The target was a small metal-binding protein from Methylococcales.

Target sequence: MNIIKKTALACFMAMSLGASTFAVAEEAAKGAVSDTAATIAHVEKALEEVNKSDFSAARLHLKAARTASEKISGHDAIVKQANDNVVQGQISANKGDVQKSASELQKALDLYKSL

Starting minibinder sequence: SIIAMHRRMADFVISNGLDADTTERALERVLAYGKTAPESDQAEVQYLIRRLIDHLDDVVAAAQ

A model of the two together, with the target as the first chain:
């Protein structure tokens, strides 16, 4: 009867009490997470391409990341800052500055993952 | 207004087909304004960034 609460929930600090809060938090994040996951995937791929100095491939992924991020609902301030970091990363990549580009893209990635 | 000046700059860059270096400078100015702009301007700031980065993509692609 209480098996699911004893085993997994000991790790989540008596999650039987937080089950409804957990479900509400999961539901609220669900729409943002699916569009967020697409954005993260493209930024990660762009970062790989920047590190290989393939700026044309990186640019294509950064455009896809910006497009996917437009569909993220909620968290407007965080999404806006992360999008600005993507744009800065693209500008730096166009100039051939791999270190600056990778730094900006990592900042964007960290922000998107915080959603 | 400050946002109107940035709009005119972006319009000038795009309508005259200015090069990647000039477009990047305009982008950096709009990004900098976005850090301090009032909330009422933020939607247009993001719109101008999108227009300029799309123009930059076009100019860079054409140069390749």

All structures were computed, and each outcome came from comparing predicted interfaces rather than from measurement.

The first trial changed I to K at binder position 53 and was predicted to be severely damaging. I53, on helix 3, had rested against target R66 and Q90, and with lysine there the binder could not be placed reliably. A positive charge probably fitted poorly beside the arginine.

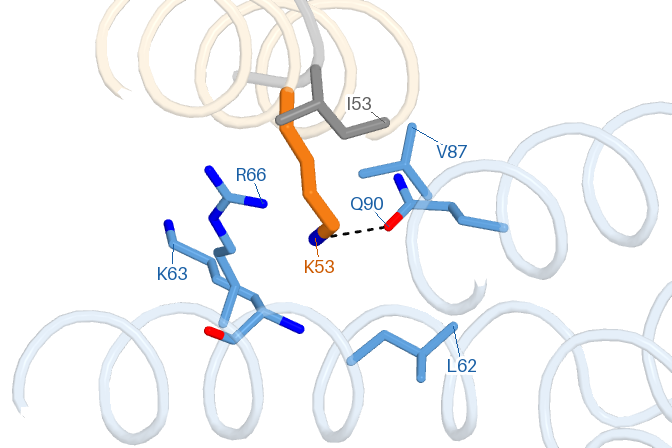
I to K at position 53, with the old side chain in gray, the new one in orange and target L62, K63, R66, V87 and Q90 in blue. Throughout, dashed lines are the polar contacts of just the one model drawn; some don't hold up in repeat predictions, and the text doesn't count them.

Changing V to A at position 60, also on helix 3, was predicted to be damaging. Valine had leaned on target R59, whereas alanine hardly reached it, and the binder shifted. The lost methyl groups may have helped seat the helix against the arginine's long side chain.

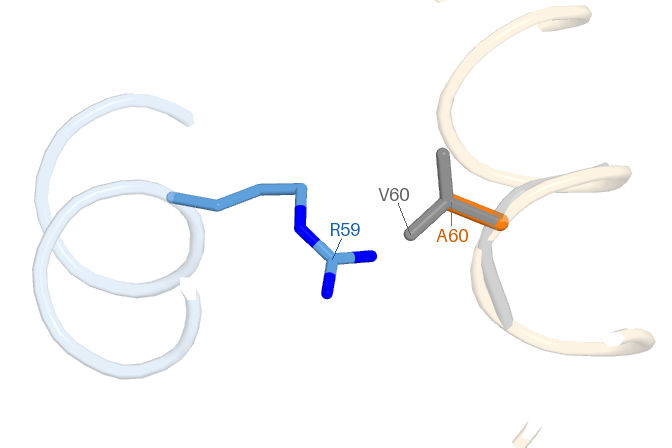
V to A at position 60 beside target R59, with the old binder overlaid on the new pose.

A change from D to Q at position 57 was predicted to be highly damaging. This helix 3 aspartate had contacted target R59, formed a salt bridge with R66 and hydrogen-bonded to Q90. Neutral glutamine left no dependable binding mode, suggesting that this basic patch needed a short, negative side chain.

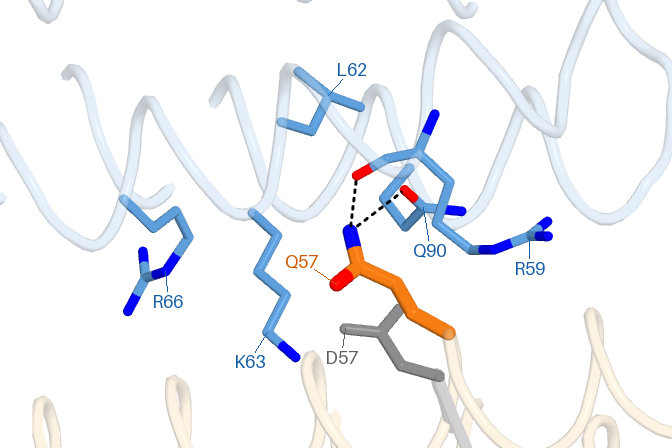
D to Q at position 57 among target R59, L62, K63, R66 and Q90.

The next trial, A to E at position 61, was predicted to be strongly advantageous. Alanine had made no lasting contact from its place on helix 3. Glutamate lay against target R59 and formed salt bridges with both R59 and K63, which probably explained the gain. Binder R50 also came to rest against target E70. This variant became the parent sequence.

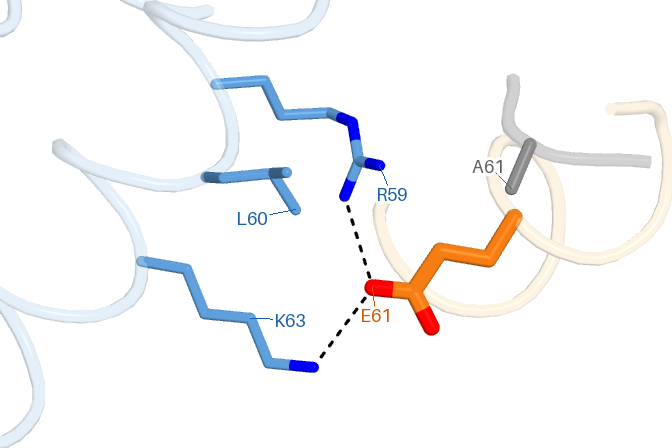
A to E at position 61 with target R59, L60 and K63.

On that background, I to R at position 53 was predicted to be very damaging. Arginine reached target V87 and formed a salt bridge with E70, but gave up isoleucine's contact with Q90 and brought its positive charge close to R66. Binder D54 also ended up near the like-charged target E70, and binder Q42, I49 and R50 lost packing contacts. Repulsion and disturbed packing apparently outweighed the new ion pair.

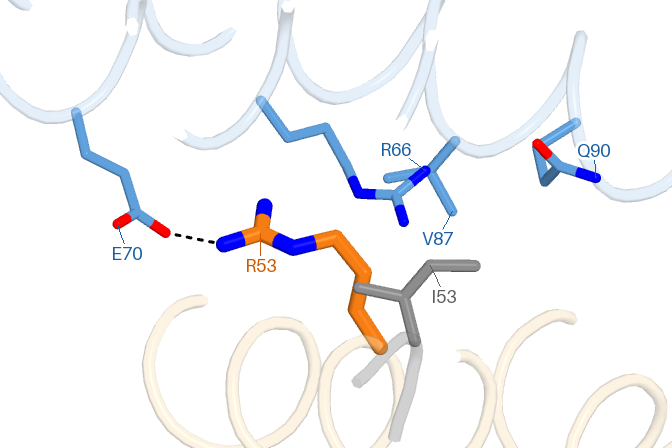
I to R at position 53 with target R66, E70, V87 and Q90.

At position 57, D to W was predicted to be severely damaging. Tryptophan kept the hydrogen bond to target Q90 and lay against L62, K63 and R66, but could not replace the salt bridges to R59 and R66. Binder D54 lost its own bridge to target R66 as well. As with glutamine, the missing charge was a likely cause.

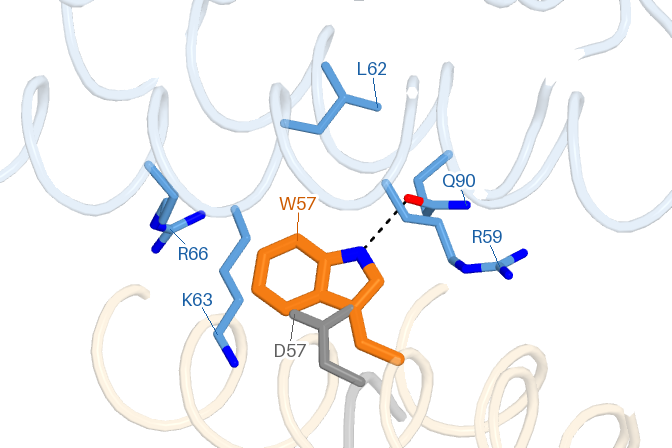
D to W at position 57 among target R59, L62, K63, R66 and Q90.

Changing I to W at position 53 was predicted to be strongly damaging. Tryptophan still touched target R66, added V86 and V87, and hydrogen-bonded to Q90. However, binder Q42 and I49 lost their packing, and binder D57 lost its salt bridge to target R59. The large ring seemed to gain contacts at its neighbors' expense.

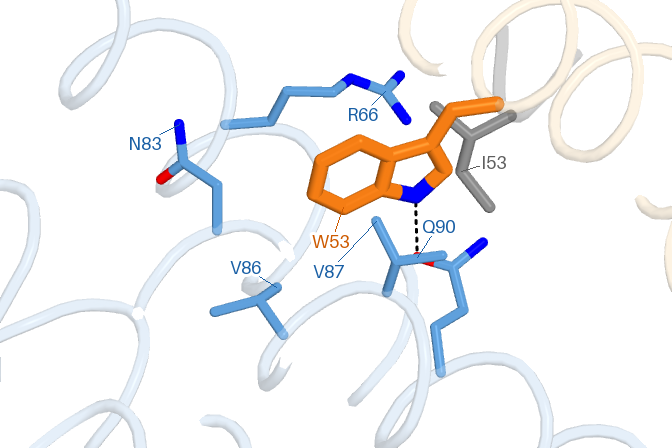
I to W at position 53 with target R66, N83, V86, V87 and Q90.

At the same site, I to Q at position 53 was predicted to be highly damaging. Glutamine met target R66 and V87 instead of R66 and Q90, the binder moved, and its Q42, R50 and E61 lost packing contacts. Together, the replacements suggested that this site favored a compact, nonpolar side chain.

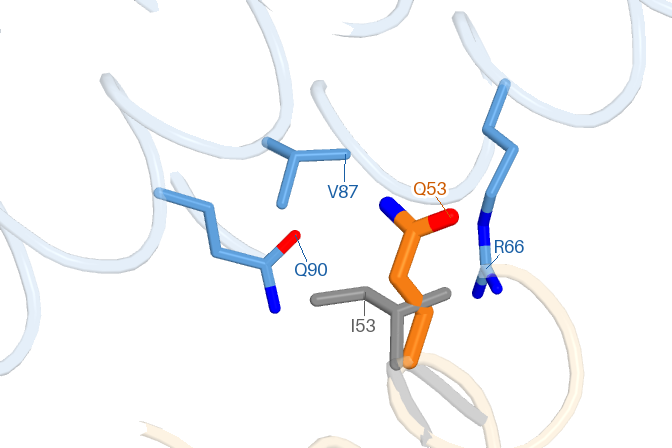
I to Q at position 53 near target R66, V87 and Q90, with the old binder overlaid on the new pose.

A trial on helix 2 combined E to Y at position 24 with E to K at position 28, and was predicted to be very damaging. In the parent sequence, E24 had hydrogen-bonded to target N94 and E28 had formed a salt bridge with target K95. The variant could not be docked with confidence. Turning that bridge into a pair of repelling lysines was a plausible cause, although neither change was tested alone.

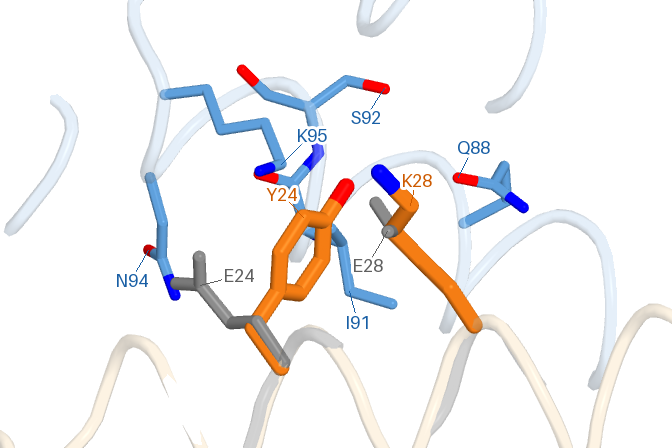
E to Y at position 24 and E to K at position 28, overlaid on the parent's pose, with target Q88, I91, S92, N94 and K95.

Pairing L to W at position 27 with E to I at position 61 was predicted to be severely damaging. L27, on helix 2, had nestled against target V87 and I91, while binder E61 had bridged to target R59 and K63. No trustworthy arrangement emerged for the variant. Crowding by tryptophan, loss of the salt bridges or both could have been responsible.

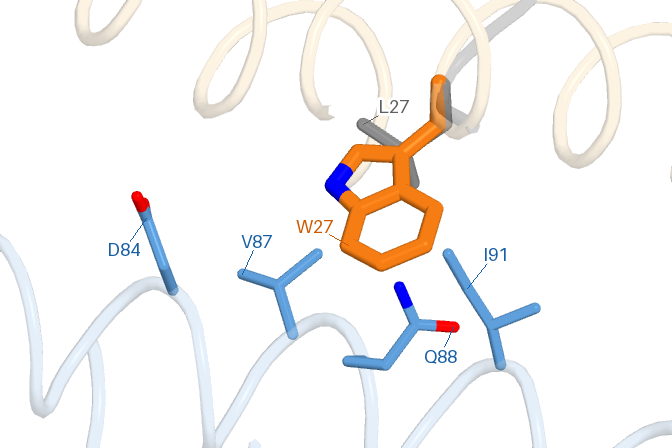
L to W at position 27, overlaid on the parent's pose, with target D84, V87, Q88 and I91.

Together, S to A at position 15 and E to I at position 24 were predicted to be advantageous. Position 15, on helix 1, had no persistent target contact before or after. At position 24, the hydrogen bond to target N94 gave way to packing against I91 and N94, while binder Q42 and R50 lost packing elsewhere. Covering the nonpolar target I91 may have helped, as may alanine's preference for helices, but the trial did not separate them. Both changes entered the parent sequence.

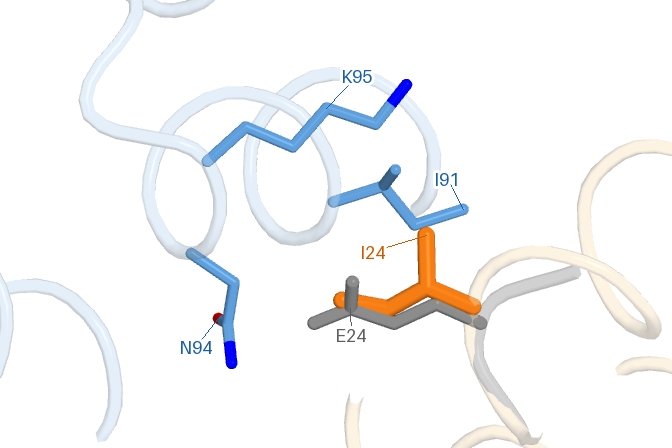
E to I at position 24 with target I91, N94 and K95.

The change L to V at position 31, on helix 2, was predicted to be strongly damaging. Leucine had spanned target D84, V87 and Q88, while valine only grazed the latter two. The binder shifted, losing the hydrogen bond from its Q46 to target D84 and the salt bridge from its D57 to target R59. Valine, though also nonpolar, was probably too short.

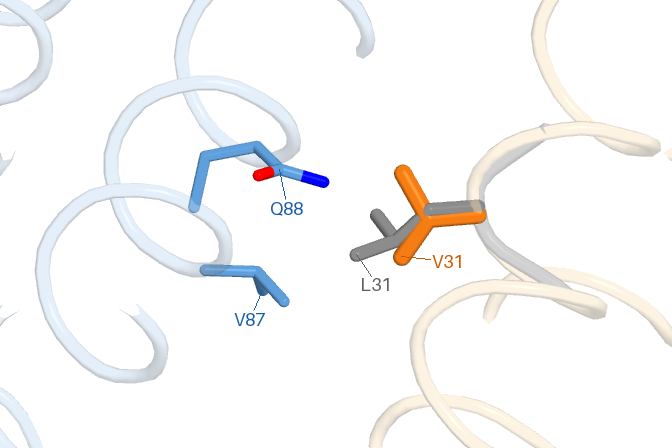
L to V at position 31 beside target V87 and Q88, with the old binder overlaid on the new pose.

On helix 3, R to E at position 50 was predicted to be highly damaging. Arginine had made only glancing contact with target E70 in the parent sequence, but glutamate put a second negative charge next to it. Repulsion was the likely cause, a reminder that charge can matter even where packing is light.

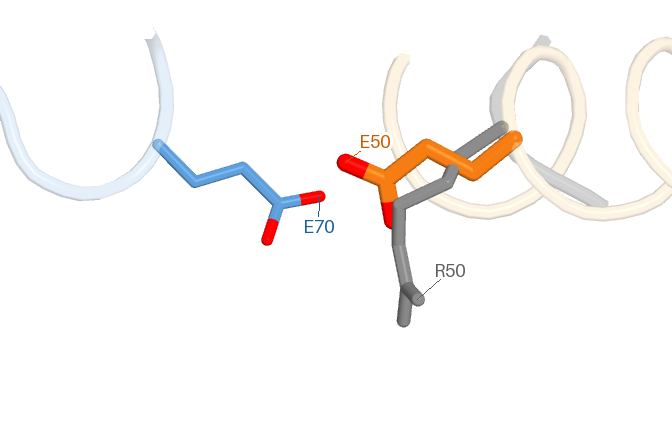
R to E at position 50 beside target E70.

Changing L to E at position 56 was predicted to be very damaging. This helix 3 leucine had merely brushed target N94, yet the variant had no reliable placement. So faint a contact did not explain the result, though leucine may have supported the binder's own fold.

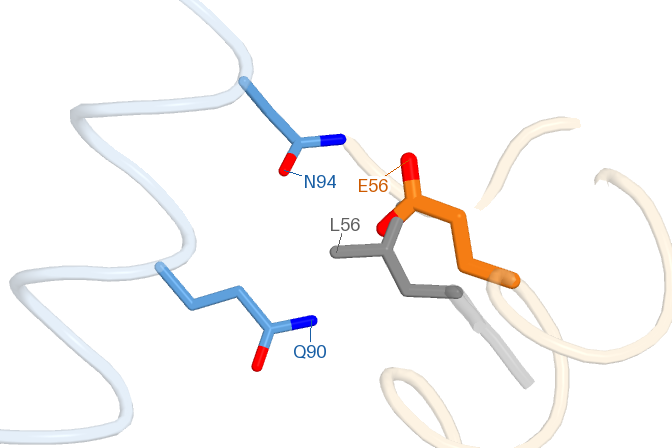
L to E at position 56, overlaid on the parent's pose, with target Q90 and N94.

A change from Q to M at position 42, on helix 3, was predicted to be tolerated, with essentially no net effect. Methionine settled against target K80, which glutamine had only skimmed, but binder Q46 lost its hydrogen bond to target D84. The gain and loss may have canceled out, and the parent sequence kept Q42.

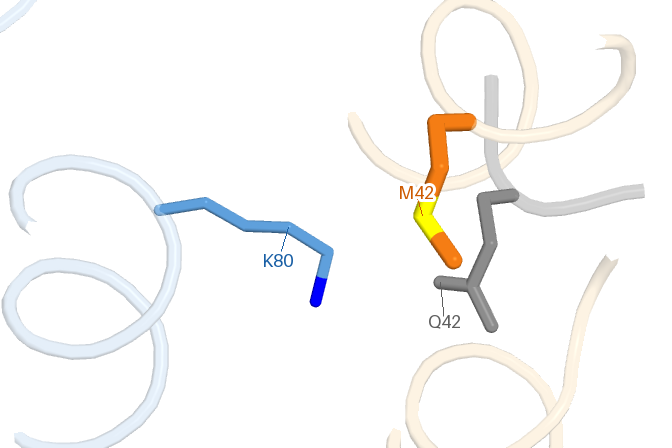
Q to M at position 42 beside target K80.

At position 54 on the same helix, D to N was predicted to be advantageous. The salt bridge to target R66 became a hydrogen bond, and binder D57 gained packing against target K63. A neutral amide may have held the arginine while avoiding repulsion from the nearby target E70, although the contacts did not establish this. The change was kept.

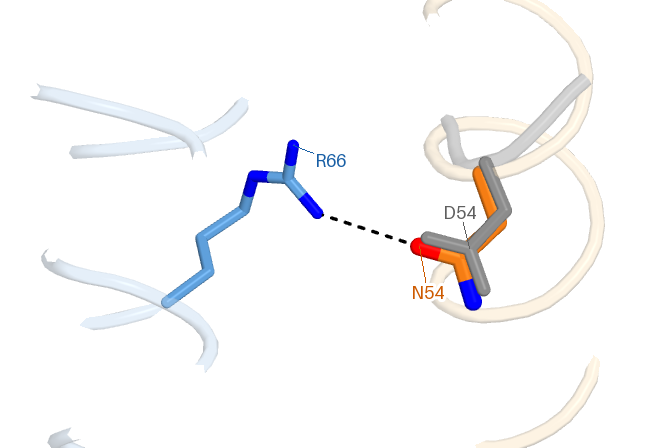
D to N at position 54 beside target R66.

That variant was the best overall, with a confidently modeled interface that was predicted to be far better than the starting one. It carried S to A at position 15, E to I at position 24, D to N at position 54 and A to E at position 61.

Final sequence: SIIAMHRRMADFVIANGLDADTTIRALERVLAYGKTAPESDQAEVQYLIRRLINHLDDVVEAAQ

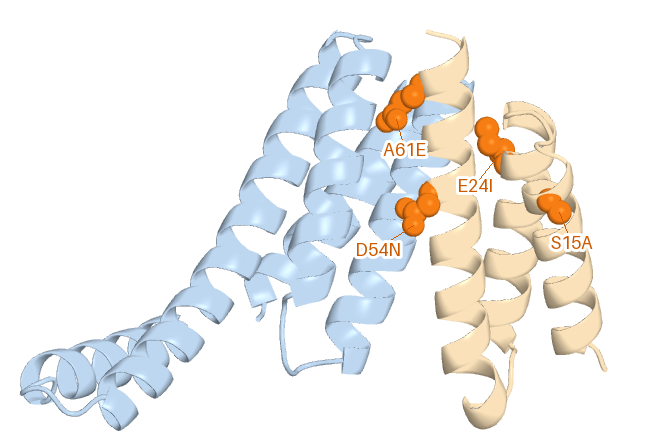
The whole final complex, with the target in pale blue, the binder in pale orange and side chains that differ from the start as orange spheres.

Against this target, the predictions favored acidic side chains at binder positions 57 and 61, facing the target's basic patch of R59, K63 and R66. Beside them on helix 3, they preferred compact, nonpolar I53, valine over alanine at position 60, and neutral asparagine over aspartate at position 54. On helix 2, they favored a nonpolar face over target V87, Q88 and I91, with the full reach of leucine at position 31. Binder I24 and L27 completed that face and binder E28 paired with target K95, although those positions were changed only in combinations. Position 42 accepted either glutamine or methionine. The predictions argued against positive, polar or bulky residues at position 53, losing the charge at position 57, shortening positions 31 or 60, and placing glutamate at positions 50 or 56.